User: The target is UPF0303 protein GX458_05360, from Bacteria.

Target sequence: MSTILDDLAAEEARLVFSRFDADTAFELGRRLRTEARRRGGAVAIEVAIAGRTLFFAAMPGTTADNAGWIARKRAVVERFEHSSWYMKHLYEMRGTTIVEKSLLPLADYAPFGGAHPIRVRGVGQIGVVTVSGLPQAEDHRLVVDTLAELLVAMPADADADAAEAD

Starting minibinder: MSEKKKALIELFRQASPLYNDPAAGEDQKESVLKEFVHVSKNAGVPEDILATAAKGVPADDEESKQEALKALRKLPF

Modelled complex:
Amino acid sequence: MSTILDDLAAEEARLVFSRFDADTAFELGRRLRTEARRRGGAVAIEVAIAGRTLFFAAMPGTTADNAGWIARKRAVVERFEHSSWYMKHLYEMRGTTIVEKSLLPLADYAPFGGAHPIRVRGVGQIGVVTVSGLPQAEDHRLVVDTLAELLVAMPADADADAAEAD
Amino acid sequence: MSEKKKALIELFRQASPLYNDPAAGEDQKESVLKEFVHVSKNAGVPEDILATAAKGVPADDEESKQEALKALRKLPF
Repeated sequence: MSTILDDLAAEEARLVFSRFDADTAFELGRRLRTEARRRGGAVAIEVAIAGRTLFFAAMPGTTADNAGWIARKRAVVERFEHSSWYMKHLYEMRGTTIVEKSLLPLADYAPFGGAHPIRVRGVGQIGVVTVSGLPQAEDHRLVVDTLAELLVAMPADADADAAEAD
Repeated sequence: MSEKKKALIELFRQASPLYNDPAAGEDQKESVLKEFVHVSKNAGVPEDILATAAKGVPADDEESKQEALKALRKLPF
């Protein structure tokens, strides 16, 4: 019987890109905004690669405070190389908190769902995609569903390279 | 004051504005409060002080926040 952590780790392992560039980041952000609206919500969205913001959008109804939550959620993924939802469940399963166990300030680290590694095959984690604005389980689900759909929609590496060569 | 007491006061000062952040969803507010309560219980905060301090986290008035801080400052460690 698998635990929630085993399931989330398997989810992270499946969400691996063959490539991820600025065009990919824009498409991910665009899909996140569209899907958030379809689900009846409003989110702020950030796609960051190597510490650089490649996409940011704030849907109507969000505020500057959503950017603060994005930064705090992203910090967790950068530090631990797991989704912020994985880290929330890890602390809960162990009966502890990020402040108590990892000695990290709550002002800077929010182990709450909505941030997820961007991983590239052969490279590892290169960045983080983060949303803030829905209940945290729904923030997480929005991100992972959108990552999965983007992966299915992307052309294979060889086909993409051949198209660019012309 | 002890390092443990200082850490609890600092955690309260972080938790209160995060709880009252207009962008915080209800489940995020609960996670913030749960963080403060959990750490405080494990640090040995007496139940009466914990009750006062925990009520201060969601409080939106300065008096209630100062009562929580005052209670934490009176911890016996």

All structures and binding outcomes here are computed, and none has been measured.

The first candidate is Q14V/D21W. In the binder's first helix, Gln14 hydrogen-bonds to the backbone of the target's Leu106 and Ala107. In the following loop, Asp21 bonds to the target's Trp69 and forms a salt bridge with Arg72, though it lies near the like-charged Asp65. Is binding predicted to drop?

Advisor: Yes, it is predicted to drop, and the binder has no reliable placement. Both swaps remove polar links, which may explain it, but their effects can't be separated.

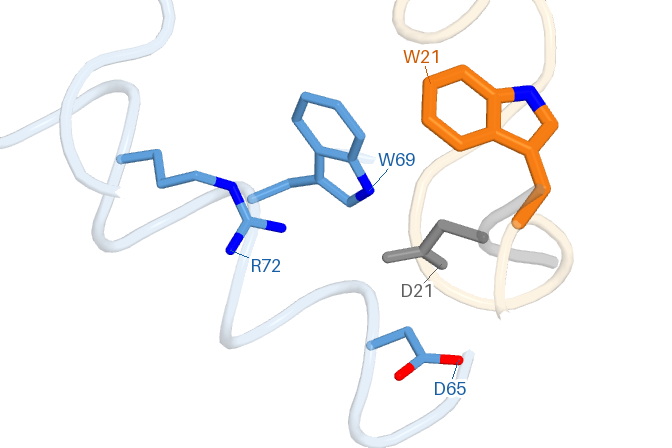
D21W overlaid on the earlier pose near Asp65, Trp69 and Arg72, with the old side chain gray, the new one orange and target residues blue. These views use one predicted model apiece and draw its polar contacts as dashes; the text follows the consensus of the predictions, so the two can differ.

User: Ser31, in the binder's second helix, touches the target's Phe112 and hydrogen-bonds to Gln136. Does S31T bind more tightly or more loosely?

Advisor: More loosely, the prediction says, with no dependable pose. Threonine keeps the hydroxyl, but its extra methyl may crowd the site or suit the helix less well.

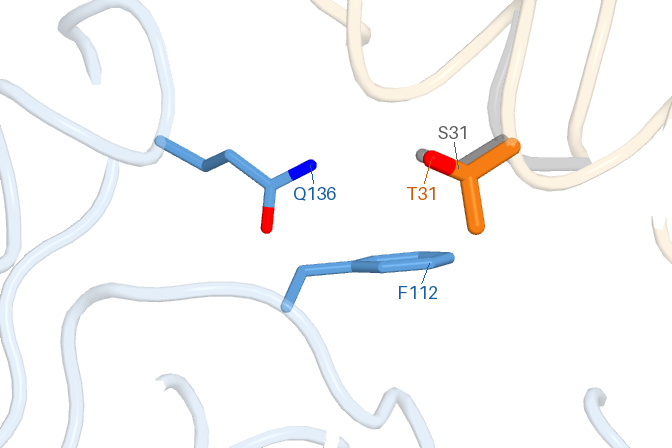
S31T beside the target's Phe112 and Gln136.

User: Does binding survive S31R, at that same serine?

Advisor: No, it is predicted to weaken, and the pose is again uncertain. Together, the two swaps suggest little room for anything larger than serine.

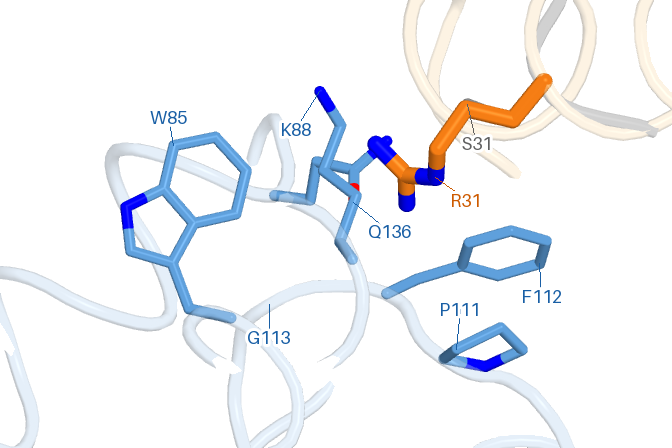
S31R overlaid on the earlier pose near the target's Lys88, Phe112 and Gln136.

User: The binder's loop residue Ala23 rests against the target's Asp65 and Asn66. Does A23V make the binder less effective?

Advisor: Yes, less effective by prediction, and no clear binding mode emerges. A branched, greasy side chain may fit poorly against these polar neighbours.

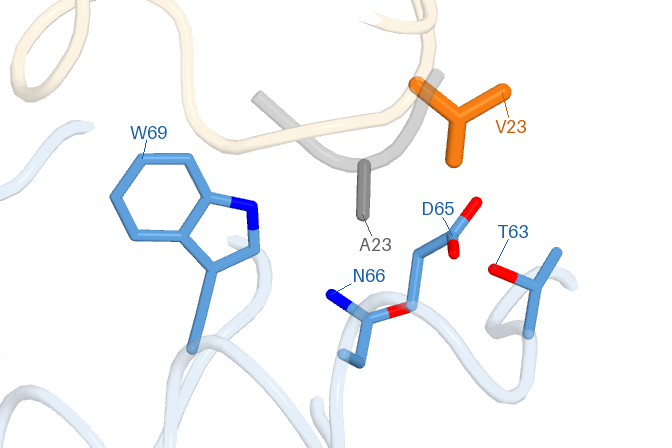
A23V overlaid on the earlier pose near the target's Asp65 and Asn66.

User: Glu35, in the second helix, hydrogen-bonds to the target's Thr97 and the backbone of Ile98 and Val99, and also touches Leu106. How does E35P look?

Advisor: Poor: predicted binding deteriorates, and the placement is doubtful. Proline lacks the backbone NH a helix needs, so it probably distorts this one.

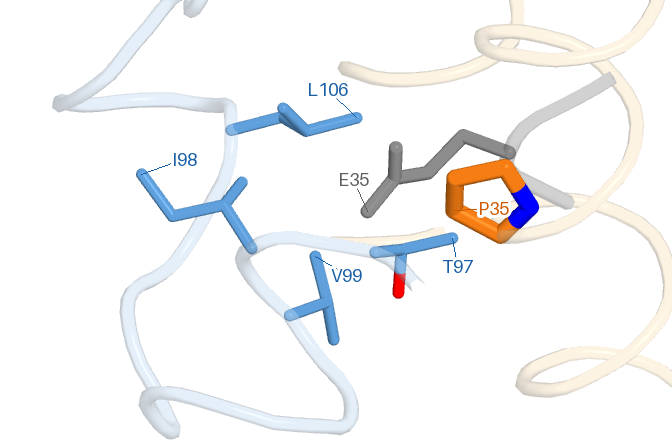
E35P near the target's Thr97, Ile98, Val99 and Leu106.

User: Suppose Q14N/L18N is introduced. Gln14 holds the target's backbone, while Leu18, also in the first helix, lies against the target's Trp69, Arg72 and Leu106. Is binding expected to fall?

Advisor: Yes, it is expected to fall, with no trustworthy pose. Asn14 may be too short to reach the backbone, and Asn18 puts a polar group on a largely nonpolar patch. Either could be responsible.

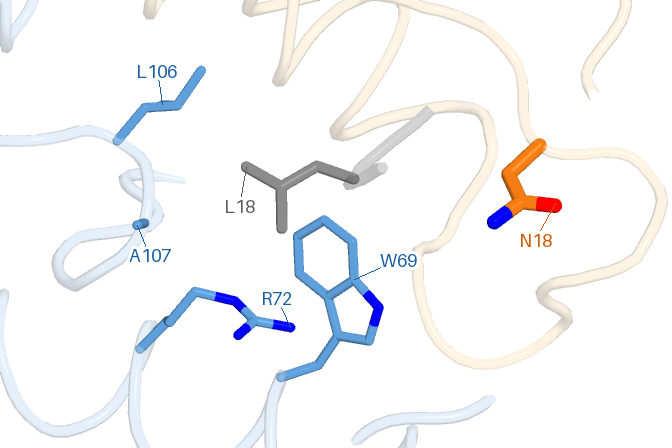
L18N overlaid on the earlier pose near the target's Trp69, Arg72 and Leu106.

User: The binder's loop residue Gly25 has no steady contact, and Gln28, in the second helix, hydrogen-bonds to the target's Lys73. Is G25T/Q28E tighter or looser?

Advisor: Far tighter in the prediction, so it becomes the baseline. Thr25 meets the target's Leu134 and Pro135. Glu28 forms a salt bridge with Lys73 and leans on Phe112 and Gln136, despite the like-charged Asp139 nearby. The binder's Asp27 gains a backbone hydrogen bond to Gln136, while its Asp21 loses the bridge to Arg72. The new charge pair and added packing plausibly help, though neither swap is isolated here.

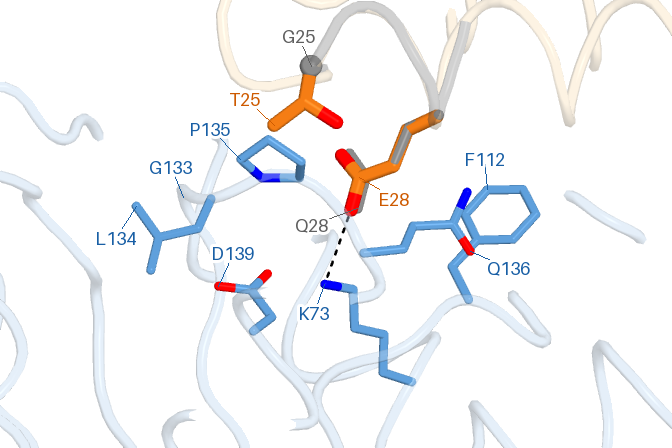
Q28E and G25T with the target's Lys73, Phe112, Leu134, Pro135 and Gln136.

User: Leu18 sits on the target's Trp69, Arg72 and Leu106, and the binder's loop residue Pro22 only grazes Asp65. Does binding come through L18Y/P22Y intact?

Advisor: No, it is predicted to weaken greatly, leaving no credible pose. Tyrosine may be too bulky at 18, or losing proline may loosen the loop.

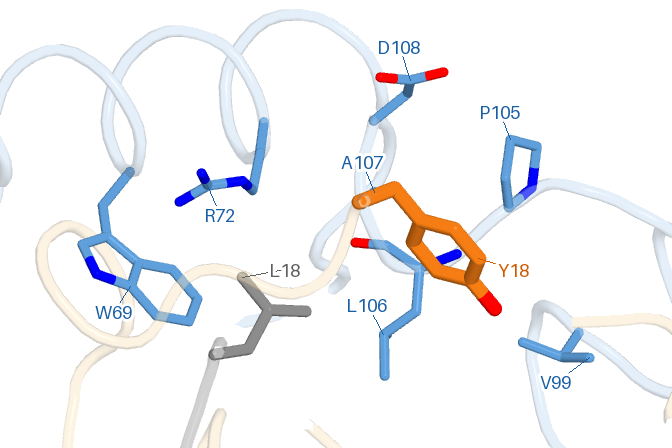
L18Y overlaid on the earlier pose near the target's Trp69, Arg72 and Leu106.

User: His38, in the second helix, hydrogen-bonds to the target's Glu100 and Gly95 backbone and touches Thr96 and Thr97. Gln14 still bonds to the Leu106 and Ala107 backbone. Is Q14I/H38Q less effective?

Advisor: Yes, it is predicted to be much less effective. Ile14 touches Leu106 and Ala107, and Gln38 keeps only Thr97. Both positions lose their hydrogen bonds, a likely cost that can't be divided between them.

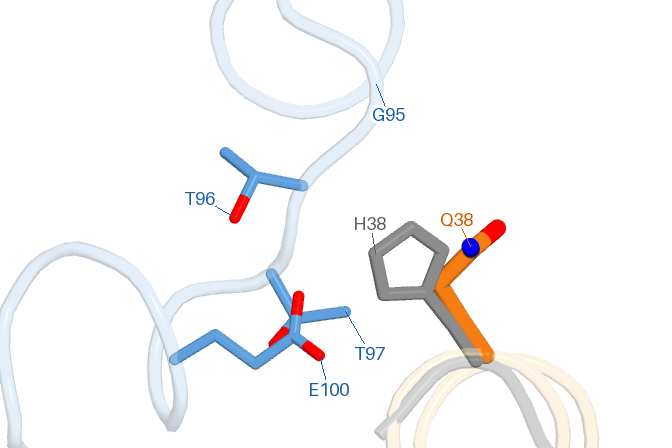
H38Q near the target's Gly95, Thr96, Thr97 and Glu100.

User: Glu28 pairs with the target's Lys73 and contacts Phe112 and Gln136. What is the outlook for E28A?

Advisor: Very poor, with a large predicted loss. Ala28 retains only Phe112. This single swap suggests that glutamate's salt bridge and reach outweigh any repulsion from the target's Asp139.

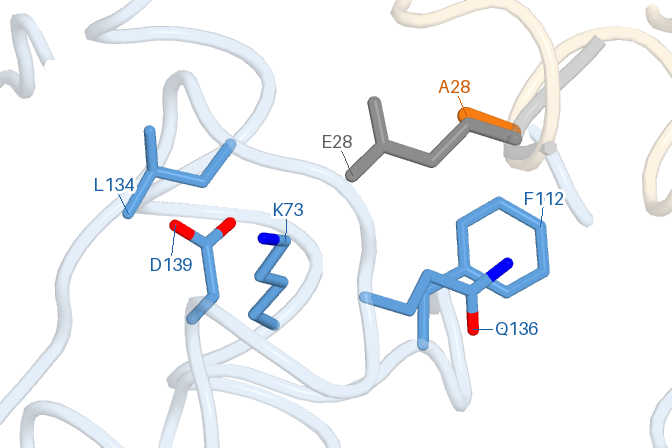
E28A with the target's Lys73, Phe112, Gln136 and Asp139.

User: Asn42, late in the second helix, touches and hydrogen-bonds to the target's Glu100. With N42T, would predicted binding drop?

Advisor: No, it is predicted to stay about level, and the baseline stands. Thr42 makes the same contacts, so its hydroxyl seems an adequate substitute for the amide.

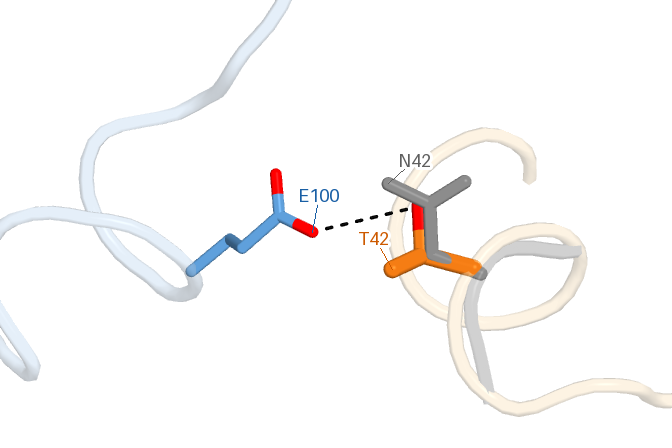
N42T beside the target's Glu100.

User: Thr25 lies against the target's Leu134 and Pro135, and Glu35 bonds along Thr97 to Val99. Does T25Y/E35D bind more tightly or more loosely?

Advisor: Far more loosely, as modelled, and without a settled pose. Tyrosine may crowd the loop, or the shorter aspartate may bring a charge to this site without filling it. The pair doesn't reveal which.

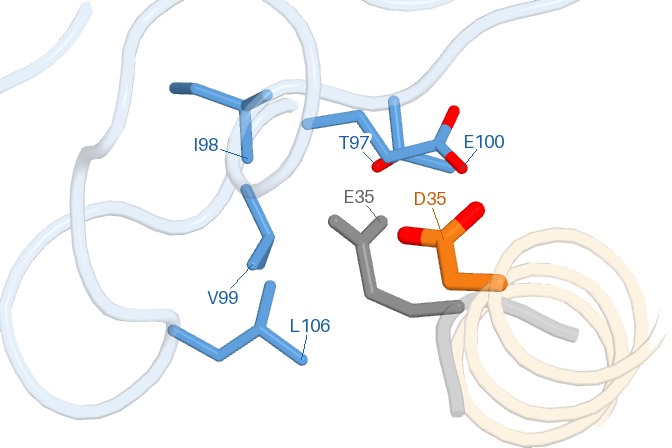
E35D near the target's Thr97, Ile98, Val99 and Leu106.

User: Does binding hold up with L18M alone, where leucine meets the target's Trp69, Arg72 and Leu106?

Advisor: No, the predicted weakening is large. Met18 touches the same residues, and the binder's Glu28 even gains contact with Trp69, so the contacts don't explain it. Leucine's particular shape may matter.

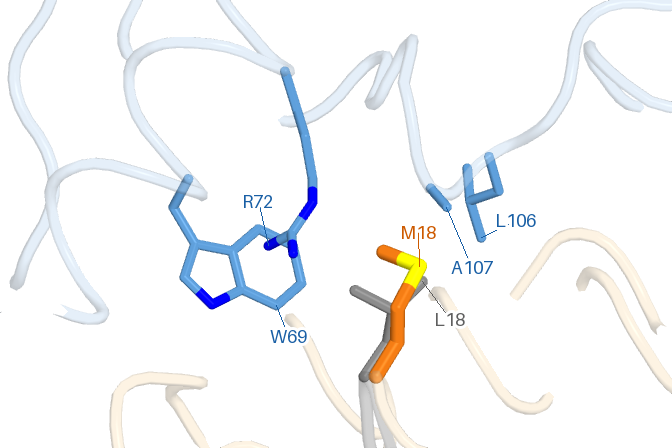
L18M with the target's Trp69, Arg72 and Leu106.

User: L11A/L18I changes that leucine along with Leu11, which touches the target's Val99 from the first helix. Does it make the binder less effective?

Advisor: Yes, far less effective in the prediction, with no firm placement. Alanine gives up nonpolar bulk and isoleucine branches closer to the backbone, so either may spoil this helix's fit.

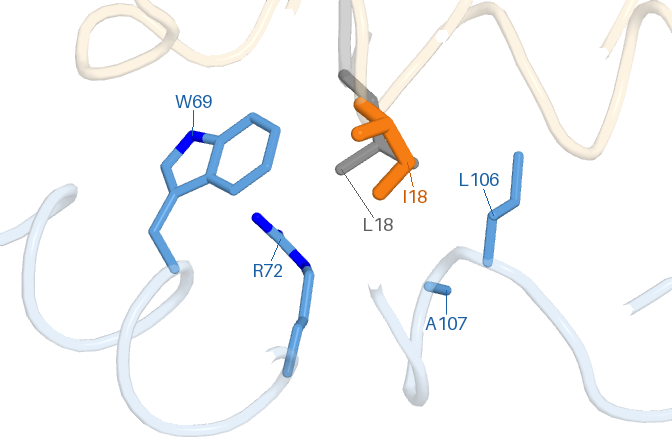
L18I near the target's Trp69, Arg72 and Leu106.

User: How does H38N look, given histidine's hydrogen bonds to the target's Gly95 and Glu100?

Advisor: Poor, as computed binding declines. Asn38 only brushes Thr97 and Glu100. The binder's Val39 picks up those two residues, while its Leu11 loses Val99. Like glutamine, asparagine misses both hydrogen bonds, which suggests the ring's geometry matters.

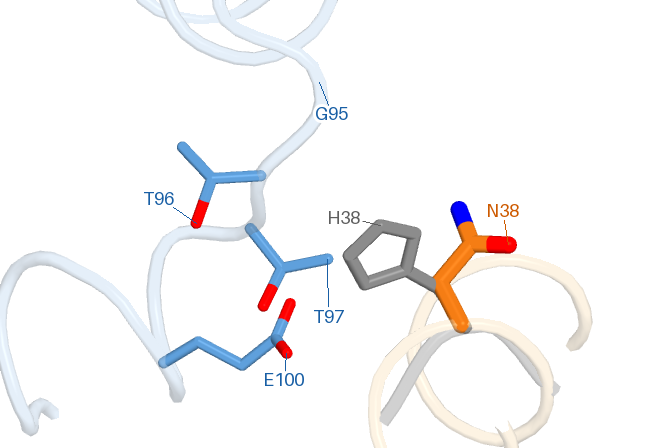
H38N near the target's Gly95, Thr96, Thr97 and Glu100.

User: Take E28A/V32I. Glu28 bridges to the target's Lys73, and Val32, a helical turn later, touches Phe112. Is a drop predicted?

Advisor: Yes, a large one. Ile32 reaches the target's Trp69 as well as Phe112, but Ala28 keeps only Phe112. E28A alone is similarly costly, so it could account for the loss, and V32I doesn't rescue it.

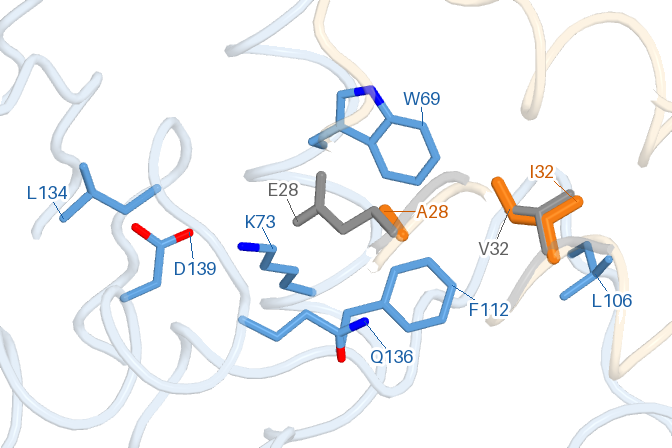
E28A and V32I with the target's Trp69, Lys73 and Phe112.

User: Glu35 hydrogen-bonds to the target's Thr97 and the Ile98 and Val99 backbone, and touches Leu106. Is E35I tighter or looser than the baseline?

Advisor: Tighter, by prediction, and it becomes the new baseline. Ile35 gives up those hydrogen bonds and nestles against Thr97, Leu106 and Phe112. The binder's Val39 gains Thr97 and Glu100, while Leu11 loses Val99 and Asn42 sits less snugly on Glu100. Nonpolar packing seems to serve this site better than a partly buried charge does.

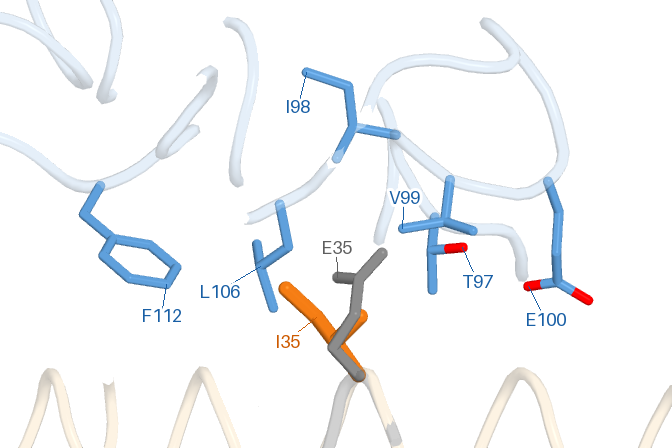
E35I with the target's Thr97, Val99, Leu106 and Phe112.

User: On this baseline, Leu18 still contacts the target's Trp69, Arg72 and Leu106. Does binding survive L18T intact?

Advisor: No, it is predicted to weaken. Thr18 keeps Trp69 and hydrogen-bonds to Arg72, but loses Leu106. The binder's Asp21 regains its Arg72 salt bridge while losing its Trp69 bond and Asp65 contact, and Ala23 and Glu28 now touch Trp69. These additions apparently can't replace leucine's fit.

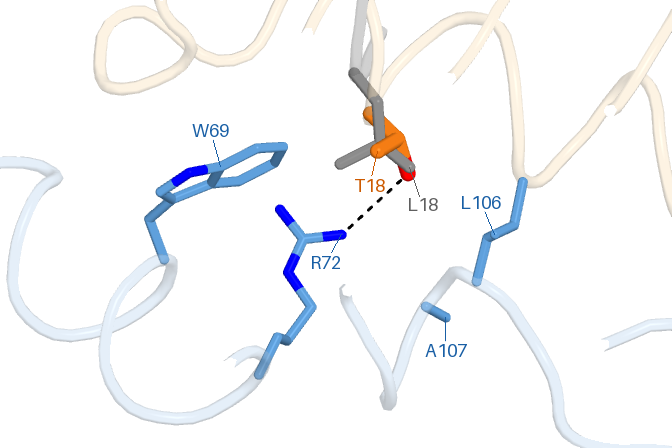
L18T with the target's Trp69, Arg72 and Leu106.

User: Which design comes out best overall?

Advisor: The one carrying G25T/Q28E/E35I. It is predicted to bind far better than the start, and its interface is modelled with confidence.

Final sequence: MSEKKKALIELFRQASPLYNDPAATEDEKESVLKIFVHVSKNAGVPEDILATAAKGVPADDEESKQEALKALRKLPF

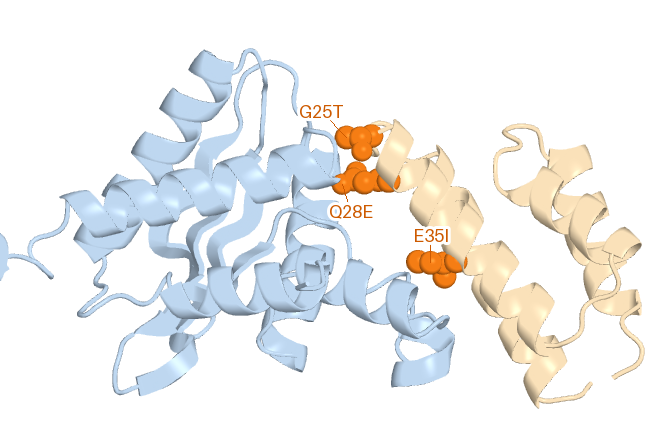
The final complex, with the target pale blue, the binder pale orange and the side chains that differ from the start as orange spheres.

User: What does this target want from a binder?

Advisor: The predictions favor well-fitted nonpolar side chains surrounded by specific polar links. They favor leucine at binder position 18, against the target's Trp69, Arg72 and Leu106, and isoleucine at 35, among Thr97, Leu106 and Phe112. Glutamate at 28 pairs with Lys73, and histidine at 38 bonds to Gly95 and Glu100. Threonine at 25, beside Leu134, and glutamine at 14, bonding to the Leu106 and Ala107 backbone, also look worth keeping, though neither is tested alone. Position 42 accepts asparagine or threonine as a partner for Glu100.

The predictions argue against enlarging the binder's Ala23 or Ser31, trimming Glu28 to alanine, exchanging His38 for an amide, placing proline at 35, or replacing Leu18, even with something as similar as methionine.